# Side-chain replacements in a minibinder against an S1 motif domain

The target was an S1 motif domain-containing protein from an Acidobacteriota bacterium: MEWKKVKFMQDRVGEDFDGLIVSVTKFGLFVELTDLFVEGLVPLGTLTDDRYTYHENTRQIIGQRSRKTYSLGQRVRVIVDRIDPVEKKIQFALLEEEERSTLRAKKKK

The starting binder was an 83-residue helical minibinder: MSEVSSRFERRLVRILREQRRRKERFGSFFALEIFDFFARRVEEEFEEKRRRGASAEDLEEYIEEVEEDYRELLEAIEDFLNR

Structure prediction before any mutation:
């Protein structure tokens, strides 16, 4: 299962999917794709539109400037960013709504 | 003139050495980049607290929190990678 999911996703690097935040941590968001049941990590460092910090009391990642907030159970759109071939793990990057629309149009080219 | 204590610098070096050992064990980029980001963020926060006049005791407390956060980070990453 795990190996087959990783192999499937290797052909989909650069594609975007709907996901659900299943865990929020100091180093990022664990996201499970809703249609494929594939889990990956959105590292905090990939959230470049703001300075995001982890807030322990609410267990949220919050943008300092925008106050955009990521929480457990939240639906997000992610791109398959990289796959670690040694660890067999998937890194996602988050897409903003506006970036998502623009990226989809450009990525299909 | 800002001053990062040699104690803080030693703790960062230790974190980076531990992360390098984890890279050799777990694989190439995944753990390394997460720990590098963690180390950068810790350094930035330490400098901010010092710049705002945090006492030596406050900075010591922050360093202890970083040690605990680092241990939690290691456990979470190891758990994820071994699933």
């Amino acid at each position: 299962m795990e190996w087959k999911k990783v192999k499937f996703m290797q052909d989909r690097v650069g594609e975007d999917f709907d996901g659900l935040i299943v865990s929020v941590t100091k180093f990022g968001l664990f996201v499970e794709l809703t249609d494929l049941f594939v889990e990956g990590l959105v590292p905090l460092g990939t959230l470049t539109d703001d300075r995001y910090t982890y807030h322990e009391n609410t267990r949220q990642i919050i943008g300092q400037r925008s106050r955009k907030t990521y929480s457990l159970g939240q639906r997000v759109r992610v791109i398959v960013d990289r796959i670690d071939p040694v660890e067999k793990k998937i890194q996602f990057a988050l897409l903003e709504e506006e970036e998502r629309s623009t990226l989809r149009a450009k990525k299909k080219k | 003139m800002s001053e990062v204590s040699s104690r803080f610098e030693r703790r960062l070096v230790r974190i980076l050495r531990e992360q390098r050992r984890r890279k050799e064990r777990f694989g190439s980029f995944f753990a390394l980049e997460i720990f590098d980001f963690f180390a950068r963020r810790v350094e930035e926060e330490f400098e901010e607290k010092r710049r705002r006049g945090a006492s030596a005791e406050d900075l010591e407390e922050y360093i202890e929190e970083v040690e605990e956060d680092y241990r939690e980070l290691l456990e979470a990453i190891e758990d994820f990678l071994n699933r």

Binder helices 2 and 3 lay across a hydrophobic patch of the target that included Phe27, Phe30, Leu41 and Leu44. Around it stood charged target residues, among them Lys26, Glu39, Arg51, Arg82, Asp84 and Lys89. All structures and effects on binding were computed, not measured, and reflect how a structure prediction model judged the interface. Each design was made from the best design so far and compared with it.

## Helices 1 and 2 and the target's arginines

E33Y replaced a helix 2 glutamate that formed a salt bridge with target Arg82. Its predicted effect on affinity was detrimental. The binder could no longer be placed reliably, possibly because a neutral ring could not substitute for the charge pair.

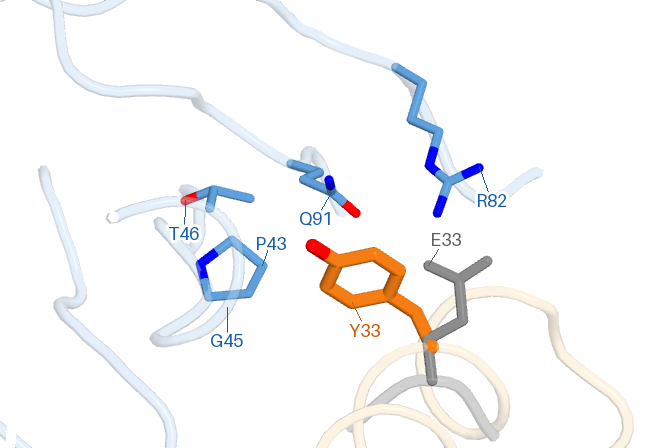
E33Y, with the old side chain in gray, the new one in orange and target residues, including Pro43, Arg82 and Gln91, in blue. These views use one predicted model apiece and draw its polar contacts as dashes; the description keeps to bonds found in a majority of the models.

The next design combined E33Y with R41K and L73R. Binder Arg41 had rested against target Arg51 and hydrogen-bonded to the backbone of Tyr52, while Leu73 in helix 3 had touched target Phe27. The computed binding call was a loss, and the binder's position was uncertain. Since E33Y was unfavorable alone, the roles of the other replacements stayed unresolved.

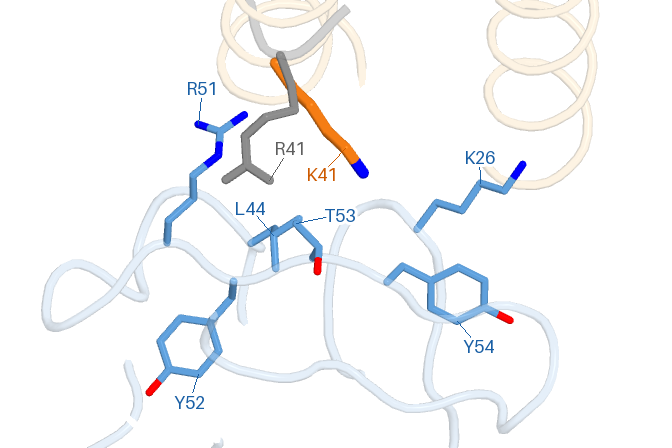
R41K, laid onto the earlier design's pose, near target Arg51, Tyr52 and Thr53.

R7P changed a helix 1 residue with no lasting target contact. The modelled complex was about equally stable, and the replacement was not kept. Pro7 also stayed clear of the target, which may explain why a helix-breaking residue was tolerated, although binder Ile34 lost contact with target Leu41.

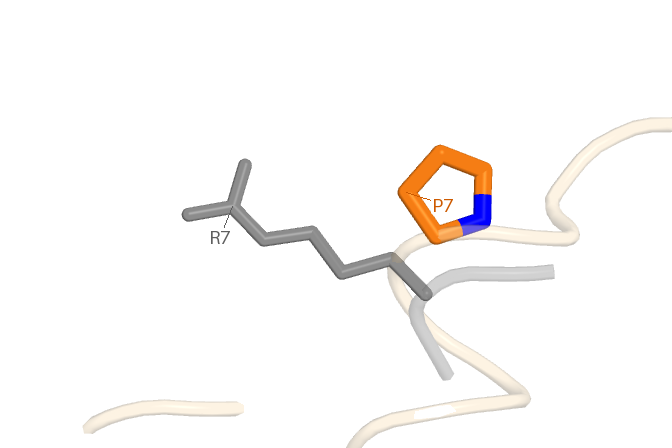
R7P, with the old binder laid onto the new pose and no target residue close enough to draw.

E45D shortened a helix 2 glutamate that only grazed target Arg51. Predicted binding was better than that of the best design so far, and Asp45 was carried forward. It formed a salt bridge with Arg51, suggesting that the shorter side chain held the same charge in a more useful place. The contact of binder Ile34 with target Leu41 again disappeared.

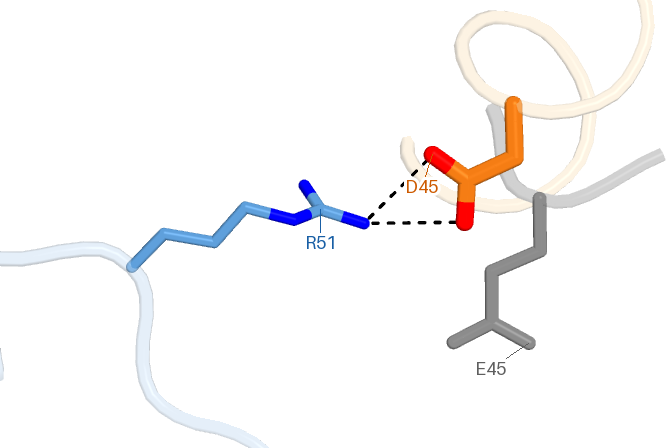
E45D beside target Arg51.

## The helix 2 face and the end of helix 3

F37W, F80L and L81E were made together. Binder Phe37 had covered target Leu44 and Gly45, Phe80 had met target Phe30 and Lys89, and Leu81 had touched target Glu87. The expected effect on affinity was detrimental, and no dependable binding mode emerged. Crowding at position 37, reduced packing at 80 or repulsion between Glu81 and target Glu87 could each have contributed.

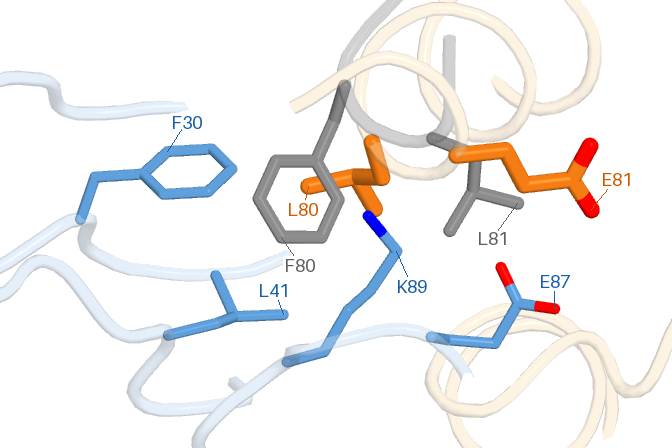
F80L and L81E with target Phe30, Leu41, Glu87 and Lys89.

R41P removed the arginine that lay against target Arg51, despite their like charges, and bonded to the Tyr52 backbone. The computed call was a large loss of binding, with no well-defined complex. Proline cannot supply that side-chain hydrogen bond, and it probably also distorted a helix that carried much of the interface.

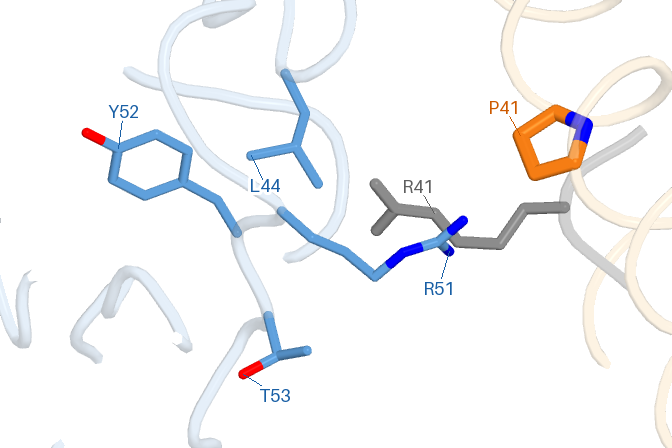
R41P with target Leu44, Arg51, Tyr52 and Thr53.

E33L and F37R replaced the binder's partner for target Arg82 and its ring over target Leu44 and Gly45. The complex was predicted to be far less stable, and its geometry was uncertain. The pair plausibly mismatched both surfaces, removing a charge beside an arginine and adding one over a nonpolar patch.

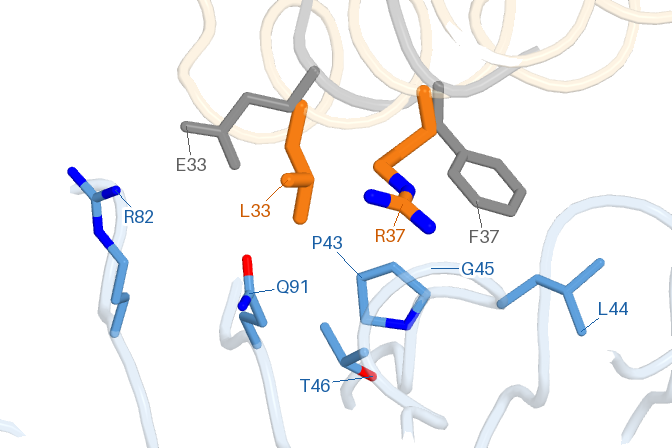
F37R and E33L near target Pro43, Leu44, Gly45 and Arg82.

E33L was then made alone, again replacing the glutamate paired with target Arg82. Modelled binding was worse than that of the best design so far. Leu33 settled against target Pro43, which apparently did not repay the lost salt bridge. The milder decline implied that F37R had added harm of its own in the preceding design.

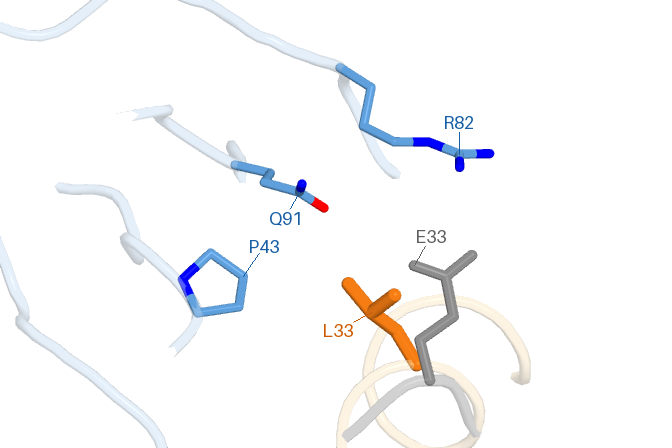
E33L with target Pro43, Arg82 and Gln91.

## The surface around target Phe27

A76F and I77V altered neighboring helix 3 residues that both touched target Phe27. The computed binding call was a gain, and both were retained. Phe76 reached across target Thr25, Phe27, Phe30 and Leu41, whereas Val77 had no persistent contact. Target Phe27 also gained binder Glu72 as a neighbor and lost Ile34. The new ring may have filled space that alanine left empty, but neither replacement was tested alone.

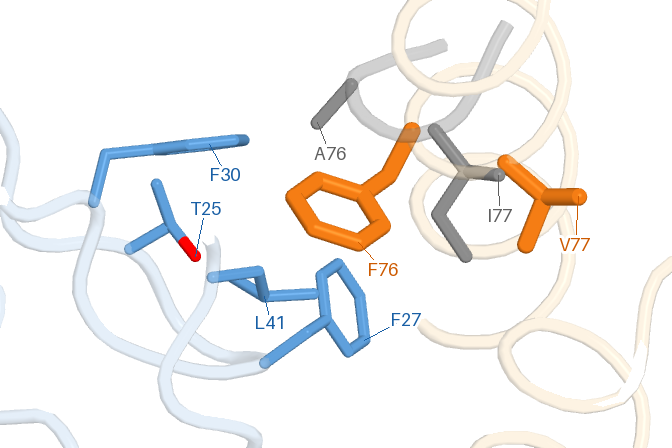
A76F and I77V with target Thr25, Phe27, Phe30 and Leu41.

L73F exchanged a leucine lying against target Phe27 for an aromatic residue. The modelled complex was far more stable, and this became the best design so far. Phe73 kept the same partner, so ring-to-ring packing was a likely advantage. Binder Ile34 now met target Phe27 and Pro43, and binder Leu81 traded its contact with target Glu87 for a backbone hydrogen bond to Lys89.

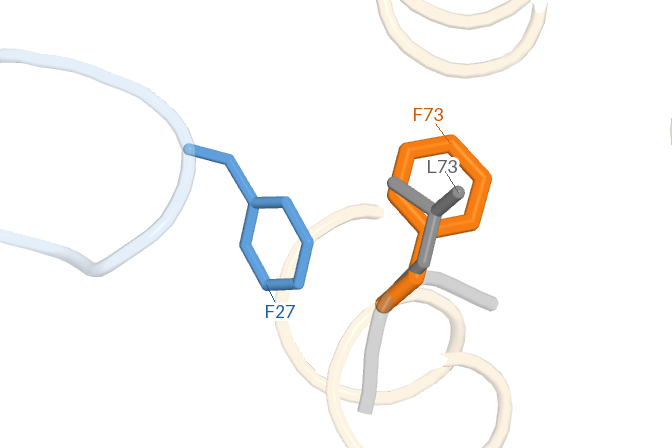
L73F beside target Phe27.

F76W was paired with R83Q. Binder Phe76 had sat on target Phe27, Phe30 and Leu41, while the terminal Arg83 had formed a salt bridge with target Glu39, touched Phe30 and shared a backbone hydrogen bond with Met1. The predicted effect on affinity was strongly detrimental. Trp76 kept the same partners, but Gln83 made only a backbone hydrogen bond to target Lys89, and binder Phe30 and Ile34 lost some packing. The larger ring, the missing salt bridge or both could have been responsible.

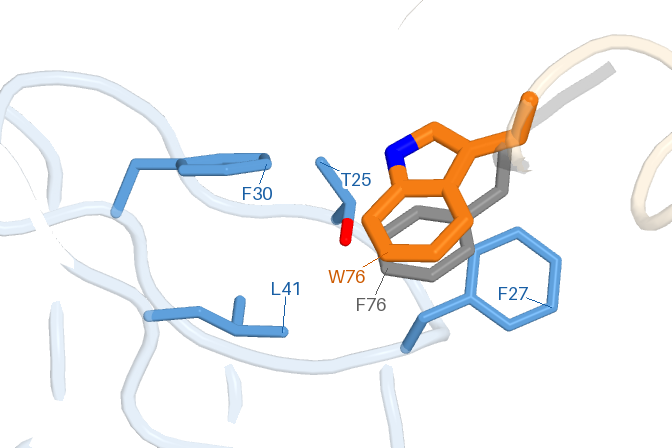
F76W with target Thr25, Phe27, Phe30 and Leu41.

## Charged positions and the aromatic core

D45W replaced the aspartate paired with target Arg51. The computed call was a large loss of binding. Trp45 found no stable partner, binder Phe30 parted from target Arg82 and Ile83, and binder Ile34 from target Pro43. Together with E45D, this suggested that the position needed a well-placed negative charge, which bulk could not replace.

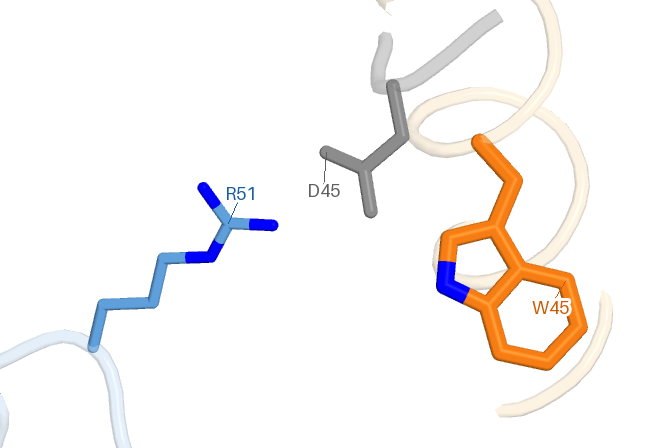
D45W beside target Arg51.

F76Y added a hydroxyl to the ring resting on target Phe27, Phe30 and Leu41. The complex was predicted to be far less stable, and no reliable arrangement was obtained. A likely cause was the cost of burying a polar group among hydrophobic side chains without a hydrogen-bond partner.

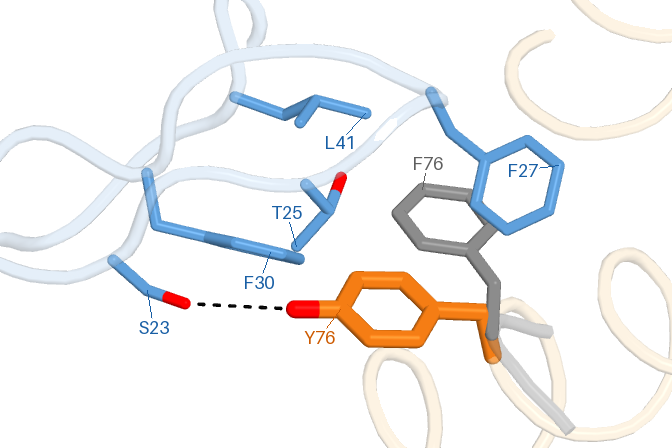
F76Y with target Ser23, Thr25, Phe27, Phe30 and Leu41.

E43R reversed the charge of a helix 2 residue that had no regular contact with the target. Predicted binding surpassed that of the best design so far, and Arg43 was kept. It did not engage the target either, so the contacts did not explain the gain.

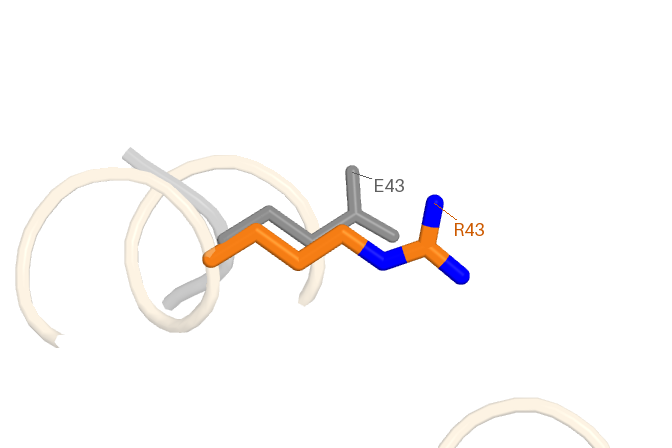
E43R, with no target residue close enough to draw.

F73L restored leucine in place of the ring against target Phe27. The expected effect on affinity was strongly detrimental. Leu73 still touched Phe27, but binder Ile34 no longer did, and binder Phe30 lost target Arg82 and Ile83. The result mirrored L73F and suggested that Phe73 also helped seat the neighboring helix.

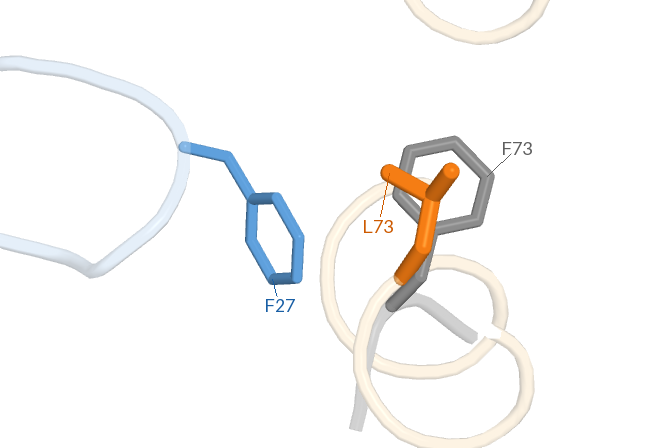
F73L beside target Phe27.

F30Y modified the binder's own Phe30, which nestled against target Arg82, Ile83, Asp84, Lys89, Ile90 and Gln91. The computed binding call was a large loss. Tyr30 hydrogen-bonded to the target backbone at Arg82 and Asp84 but lost both isoleucines. Satisfying the hydroxyl appeared to draw the ring away from more valuable hydrophobic packing.

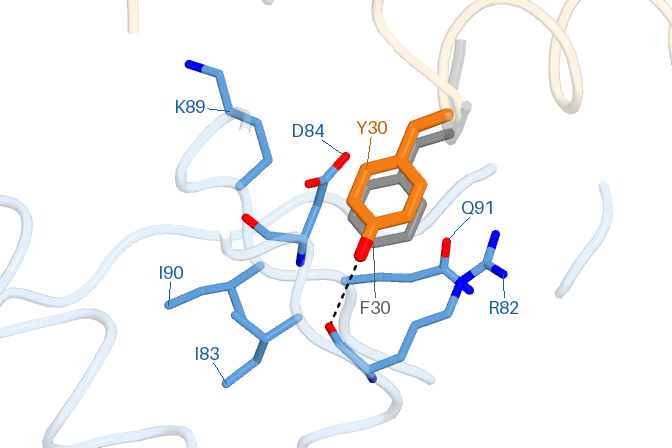
F30Y with target Arg82, Ile83, Asp84, Lys89, Ile90 and Gln91.

## Helix 1 and the edge at target Lys26

E3P, R22E and E72D were introduced together. Glu3 and Arg22 in helix 1 had no sustained target contact, while binder Glu72 had formed a salt bridge with target Lys26 and touched Phe27. The modelled complex was more stable, and all three were kept. Asp72 preserved both interactions, and Pro3 and Glu22 remained outside the interface. The contacts offered no explanation, and no single replacement could be credited.

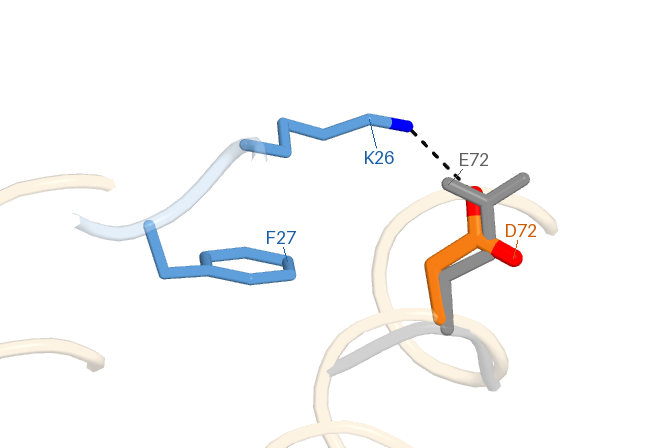
E72D with target Lys26 and Phe27.

## The complete interface

The best design overall carried E3P, R22E, E43R, E45D, E72D, L73F, A76F and I77V. It had a confidently modelled interface and was predicted to bind far better than the starting binder.

Its sequence was: MSPVSSRFERRLVRILREQRREKERFGSFFALEIFDFFARRVREDFEEKRRRGASAEDLEEYIEEVEEDYRDFLEFVEDFLNR

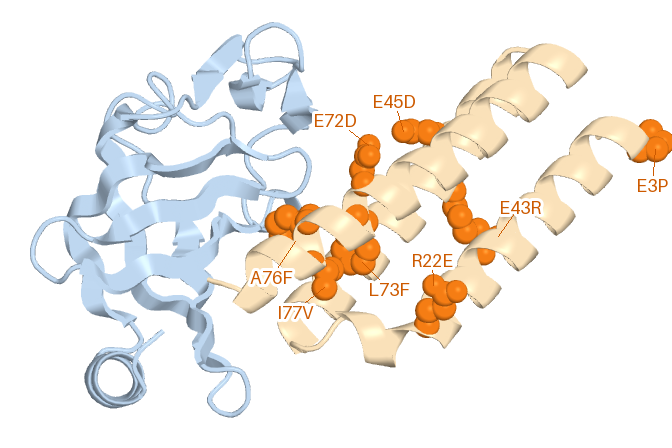
The final complex, with the target in pale blue, the binder in pale orange and side chains that differ from the start as orange spheres.

The predictions favored a core of phenylalanines: binder position 73 against target Phe27, position 76 across target Phe27, Phe30 and Leu41, and position 30 against target Ile83 and Ile90. Binder Phe37 and Phe80 extended this surface, although they were only replaced alongside other residues.

Around that core, the predictions favored acidic side chains facing the target's basic ones, with Glu33 at target Arg82 and the short Asp45 at target Arg51. The best design also paired Asp69 and Asp72 with target Lys26, and retained Arg41 at the target's Tyr52 backbone and Arg83 at target Glu39. The changes to avoid were hydroxyls on the rings at binder positions 30 and 76, leucine in place of the ring at 73, uncharged replacements at 33 or 45, proline at 41 and, probably, arginine at 37.